# Nanobody substitutions against a DUF4242 domain-containing protein

The target is a DUF4242 domain-containing protein from a Dehalococcoidia bacterium.

Target sequence: MGLYKVRRVVGELAQDEVDAAALRSIWCLSDYPNVTWHHSMWDKEAGELICLYEAPNEEIIREHAEAARLPCDEVREVSFIDPQEYLHG

Starting nanobody, numbered sequentially along the chain: EVQLLESGGGLVQPGGSLRLSCAASGRTSSIFAIGWFRQAPGKGREFVATIFPIGDVTYYGDSVKGRFTISRDNSKNTAYLQMNSLRAEDTAVYYCAADDQGATSFTAPEEYNYWGQGTQVTVSS

Folding the sequences together gives this model.
């Protein structure tokens, strides 16, 4: 299991198109019980989504993207840094 | 492979309420979105509301927000449209629609591949 950043070049989207993409992602995840979608960031000016997933490997993330008809321009294993872990004195 | 049957239309006074039903049959487990559109004479089909079985997430057209509520009963494969505070401009044929392909825009009628025959709603004194 690893944490993955997924960059998706989506161009200019309306809000309902982003909502539909999110719902397709969730709909397809029923076939991938070992994949968890955490968050996504929508950079409207750049026309990009940056999505954060937990998954066994990069290949499963690419398979899910194909099933959900989502762009999958870059997949990188990353680590999460949480400021809260540093704030207890 | 999915059949949709609307019911519950009729004549109602302004300010009144109606509840429409959409019974789905066939391969209902493959439905991504089920929703309602309406068509007044001489106009195109207007988005009214959509519900996604995943999480029962709902969306509404601006003209009906706060007055209409979409819901569903999974055990009966039926979606409902509760229409409150009805106005003359709500007069239309209401169509149930379903999408099993994963729409890229759920407000666009062309994204839905199954349609009912429609039920007339008339709001008049």
């Amino acid at each position: 299991m690893g944490l993955y950043k997924v960059r998706r070049v989506v161009g200019e989207l309306a809000q309902d198109e982003v909502d539909a993409a999110a719902l397709r992602s969730i709909w397809c995840l029923s076939d991938y019980p070992n994949v968890t979608w955490h968050h996504s960031m929508w950079d409207k000016e750049a026309g990009e989504l940056i999505c954060l997933y937990e998954a066994p490997n990069e290949e499963i993330i690419r398979e899910h993207a194909e099933a959900a008809r989502l762009p999958c321009d870059e997949v990188r294993e990353v680590s999460f840094i949480d400021p809260q872990e540093y704030l207890h004195g | 492979e999915v059949q949709l049957l609307e019911s519950g239309g009729g004549l109602v006074q302004p300010g009144g309420s109606l509840r429409l039903s959409c019974a789905a049959s066939g391969r209902t487990s493959s439905i991504f979105a089920i929703g309602w559109f309406r068509q007044a004479p001489g106009k195109g089909r207007e988005f009214v509301a959509t519900i996604f079985p995943i999480g029962d997430v709902t969306y509404y057209g601006d003209s009906v927000k706060g007055r209409f509520t979409i819901s569903r009963d999974n055990s009966k494969n039926t979606a409902y449209l509760q229409m409150n505070s009805l106005r003359a401009e709500d007069t239309a044929v209401y169509y149930c629609a379903a999408d099993d392909q994963g729409a890229t825009s759920f407000t666009a009628p062309e994204e839905y591949n199954y349609w009912g025959q429609g039920t007339q709603v008339t709001v008049s004194s």

All structures and outcomes described here are computational predictions, and none comes from a binding experiment.

## 1. A103→S

Binder A103, in CDR3, hydrogen-bonds through its backbone to target R24. The serine mutant underperforms the baseline (the best design so far, here the starting nanobody) in silico and is set aside. The backbone bond persists, while binder Y59 gains a hydrogen bond to target D19 and binder S105 loses one to target D16. That exchange may be unfavorable, or a polar side chain may suit position 103 poorly.

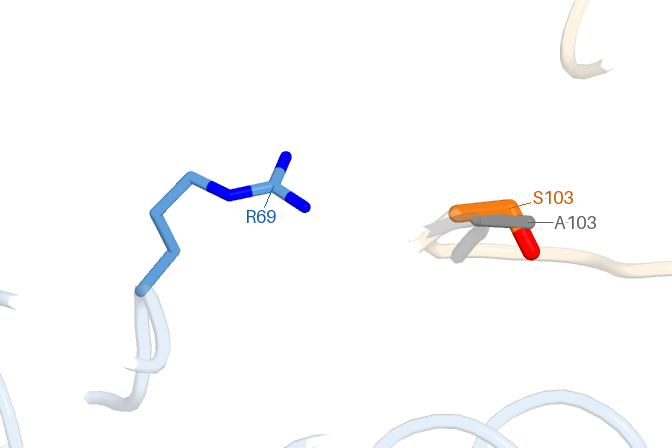
A103→S near target R69, with the old side chain in gray, the new one in orange and target residues in blue. Dashes in these pictures mark polar contacts in a single prediction; the text counts only contacts that most of the models share.

## 2. G102→I

G102 in CDR3 forms a backbone hydrogen bond with target R69. Isoleucine is predicted to diminish binding and is not kept. The mutant cannot be placed reliably on the target, so its contacts are uncertain. A branched side chain may restrict a backbone that depends on glycine's flexibility.

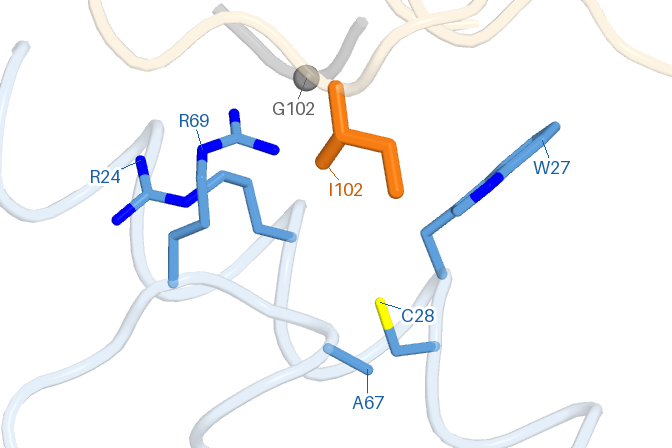
G102→I with target R24, W27, C28, A67 and R69.

## 3. A103→L

This substitution enlarges the alanine whose backbone bonds to target R24. The mutant outperforms the baseline in silico and replaces it. Leucine keeps the same bond and adds no clear contact, leaving the gain unexplained, although the contrast with serine suggests a preference for nonpolar bulk.

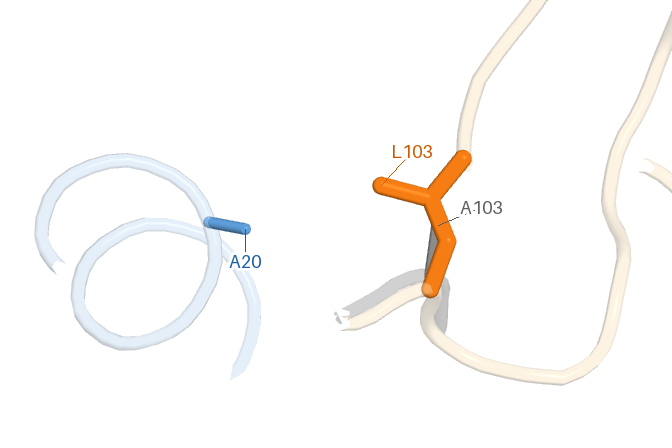
A103→L beside target A20.

## 4. V57→T

V57 in CDR2 rests against L23 on the target's helical surface. Predicted binding is essentially unchanged, and valine stays. Threonine, similar in shape but more polar, only grazes L23, which suggests that this hydrophobic contact contributes little.

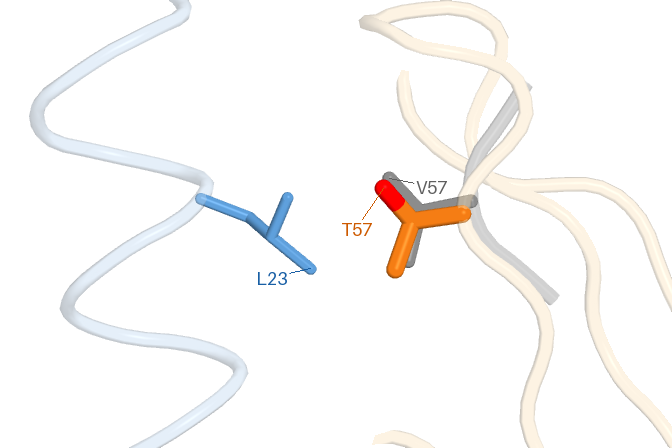
V57→T beside target L23.

## 5. G102→Y

Here an aromatic residue replaces the glycine whose backbone bonds to target R69. In silico, the mutant underperforms, so glycine remains. Tyrosine lies against target R24, W27 and R69 and hydrogen-bonds to W27, while binder Y59 reaches target L23. However, the backbone bond to R69 disappears, and the added contacts apparently cannot make up for an altered loop geometry.

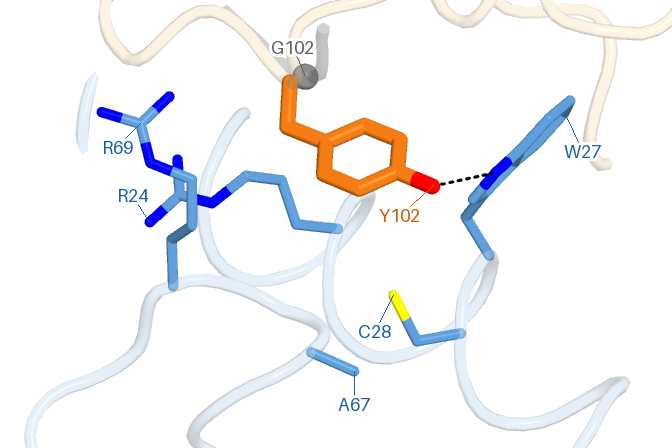
G102→Y with target R24, W27, C28, A67 and R69.

## 6. T107→I

T107 in CDR3 both touches and hydrogen-bonds to target D16. Isoleucine is predicted to boost binding and joins L103 in the baseline. It gives up the hydrogen bond but stays against D16. An exposed polar bond competes with water, so it may be worth less here than a larger nonpolar surface.

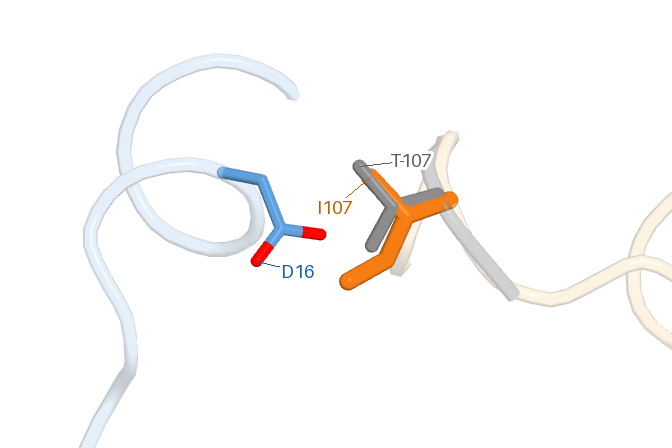
T107→I beside target D16.

## 7. L103→A

This mutant restores alanine at the position whose backbone bonds to target R24, now with I107 present. It underperforms in silico, and leucine is retained. The bond survives, and binder F106 even regains contact with target D19 and A20. The contacts do not account for the decline, but it supports the value of leucine in a second background.

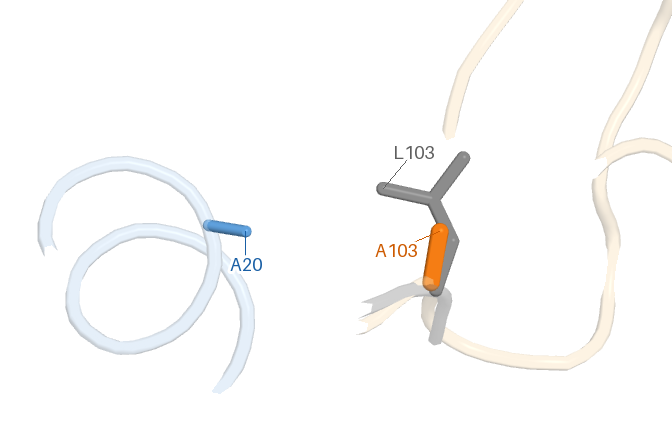
L103→A beside target A20.

## 8. F32→L

F32 in CDR1 nestles against target L23, R24 and W27. Leucine is predicted to diminish binding sharply and is discarded. It reaches only W27. The flat phenyl ring probably fits this patch of helix closely, spanning it in a way that a smaller aliphatic group cannot.

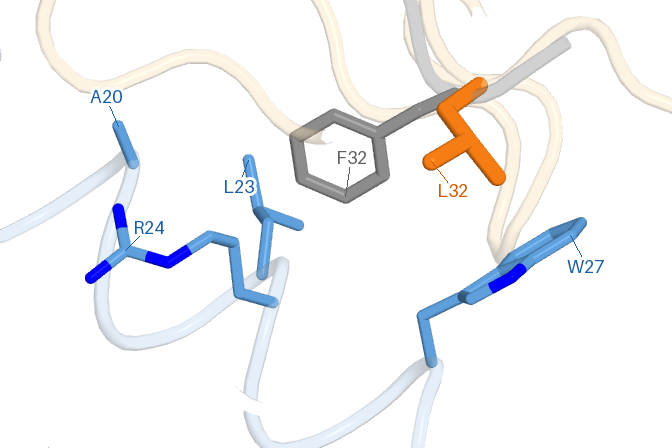
F32→L with target A20, L23, R24 and W27.

## 9. Y59→W

Y59 in CDR2 lies against target D19. The tryptophan mutant underperforms by a wide margin in silico, leaving the baseline as it is. W59 keeps the contact and adds a hydrogen bond to D19, so the contacts offer no explanation. The larger indole may be awkward to accommodate.

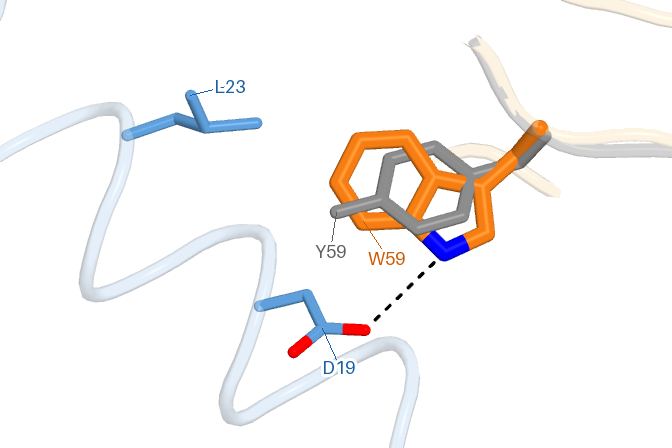
Y59→W with target D19 and L23.

## 10. F106→W

In the current baseline, F106 of CDR3 touches target D16. The substitution is predicted to diminish binding and is not adopted. Tryptophan extends the contact to target D19 and A20, but its bulk may strain the loop, offsetting the broader coverage.

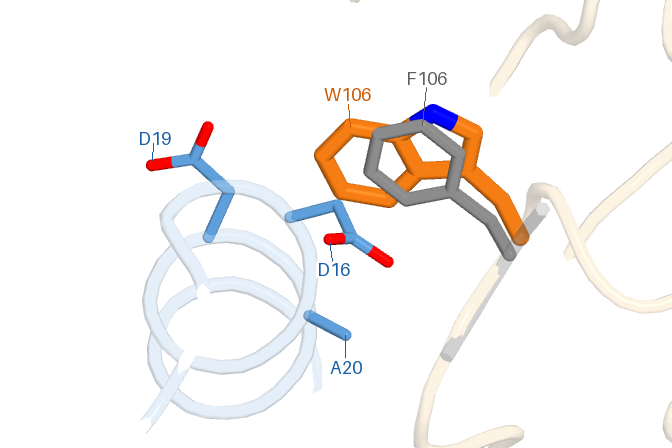
F106→W with target D16, D19 and A20.

## 11. G102→S

A small polar side chain is added at G102, the backbone partner of target R69. Predicted binding falls steeply, and glycine stays. Serine preserves the bond to R69, so that bond alone is not sufficient. The loop may need a conformation that glycine adopts more easily than other residues.

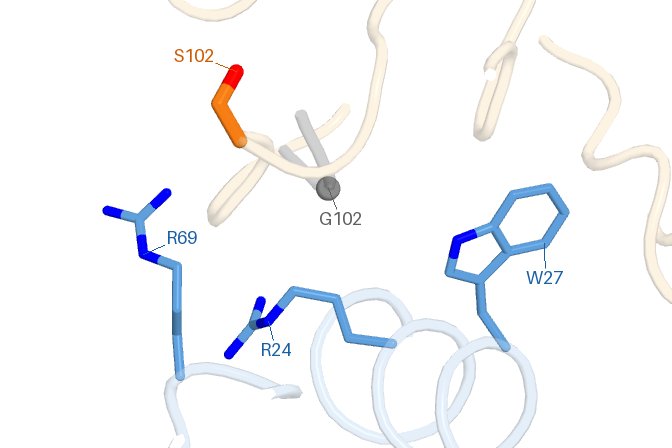
G102→S with target R24, W27 and R69.

## 12. F32→Y

This substitution adds a hydroxyl to the ring that meets target L23, R24 and W27. The mutant underperforms severely in silico and is dropped. Tyrosine retains those contacts and hydrogen-bonds to the backbone of target A20. Burying the hydroxyl may cost more than the bond returns, consistent with a snug, nonpolar site suited to phenylalanine.

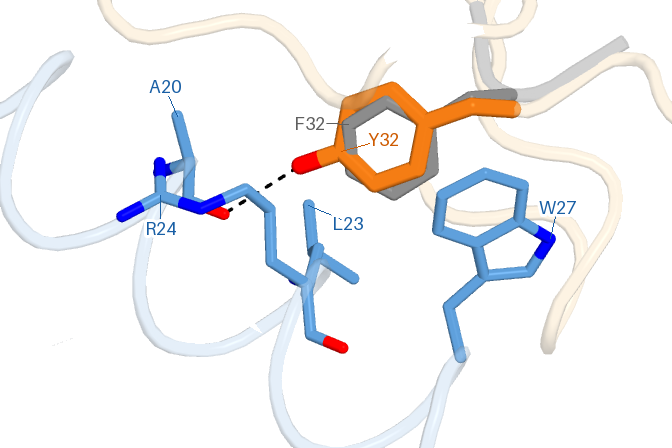
F32→Y with target A20, L23, R24 and W27.

## 13. G102→A

Alanine adds just a methyl group to the glycine that bonds to target R69. It is predicted to diminish binding greatly and is not carried forward. The backbone bond remains, and A102 also touches target R24 and W27. Since small side chains fare even worse than isoleucine or tyrosine, backbone conformation is a likelier cause than size alone.

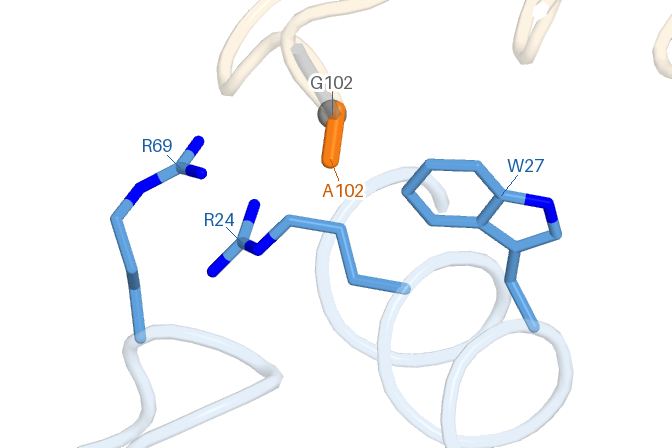
G102→A with target R24, W27 and R69.

## 14. T104→Y

T104 in CDR3 makes only glancing contact with target D16, E17, A20, R24 and R69. With tyrosine, the design outperforms the baseline in silico and takes its place. Y104 settles against R24 and R69 and hydrogen-bonds to R69. Aromatic rings pair well with arginine side chains, which probably lets this underused position contribute.

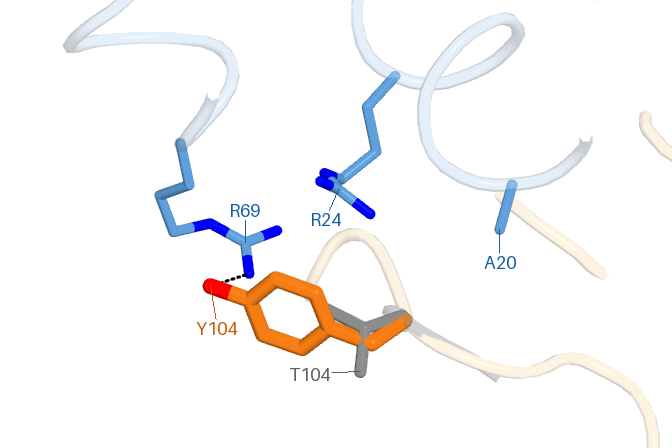
T104→Y with target A20, R24 and R69.

## 15. Q101→L

Q101 in CDR3 hydrogen-bonds to target R69 through its backbone. The mutant performs on a par with the baseline in silico, and glutamine is kept. Leucine maintains the bond, while binder Y59 loses contact with target L23. The side chain at position 101 appears to matter little, as expected for a backbone interaction.

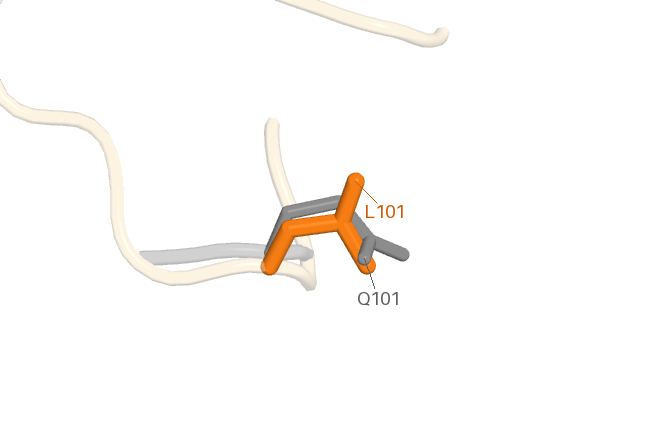
Close-up of Q101→L, with no target residue near enough to be drawn.

## 16. Y59→W

This substitution is repeated in the baseline carrying Y104, where Y59 touches both D19 and L23 of the target. Tryptophan is predicted to diminish binding substantially, so tyrosine remains. W59 contacts only D19, although binder I54 picks up target W27. Because the earlier mutant also declined without losing a contact, poor accommodation of the indole is a more plausible cause than the loss of L23.

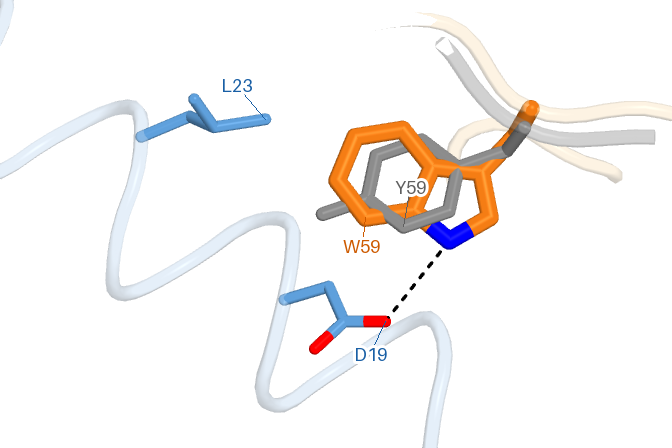
Y59→W with target D19 and L23.

## Final design and interface preferences

The best design carries A103→L + T104→Y + T107→I, all in CDR3. It far outperforms the starting nanobody in silico, and its interface is predicted with confidence.

Final sequence: EVQLLESGGGLVQPGGSLRLSCAASGRTSSIFAIGWFRQAPGKGREFVATIFPIGDVTYYGDSVKGRFTISRDNSKNTAYLQMNSLRAEDTAVYYCAADDQGLYSFIAPEEYNYWGQGTQVTVSS

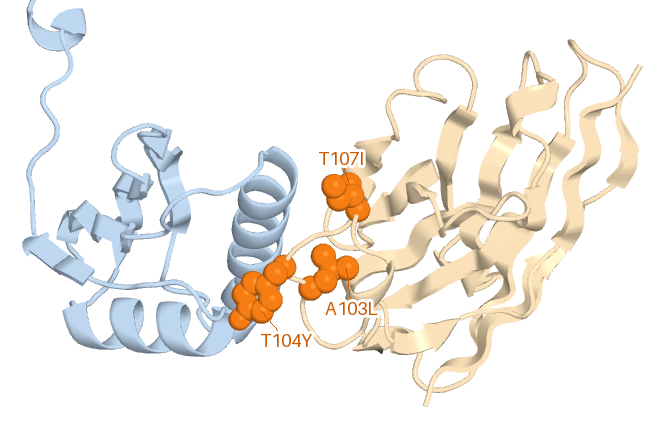
The whole final complex, with the target in pale blue, the binder in pale orange and the side chains that differ from the start as orange spheres.

The predictions favor a binder that covers the target's helical surface from D16 to W27 and also engages its loop residue R69. In CDR1, they favor phenylalanine at position 32, against target L23, R24 and W27. In CDR2, tyrosine is preferred to tryptophan at position 59, beside target D19 and L23. Binder F52 and V57 also meet target L23, and binder I54 meets target I26. Position 57 tolerates threonine, while positions 52 and 54 are untested.

In CDR3, the backbones of positions 101 and 102 bond to target R69, and that of 103 bonds to target R24. The predictions accept glutamine or leucine at 101, but favor glycine at 102 over every alternative tried. They favor leucine at 103 and tyrosine at 104, the latter against both target arginines. Around target D16, the preferred design has a hydrogen bond from S105, phenylalanine at 106 and nonpolar isoleucine at 107.

The predictions argue against adding a side chain at binder position 102, placing leucine or tyrosine at 32, using alanine or serine at 103, and introducing tryptophan at 59 or 106. Extra contacts and hydrogen bonds are not by themselves a reliable guide, since several mutants gain them and still underperform in silico.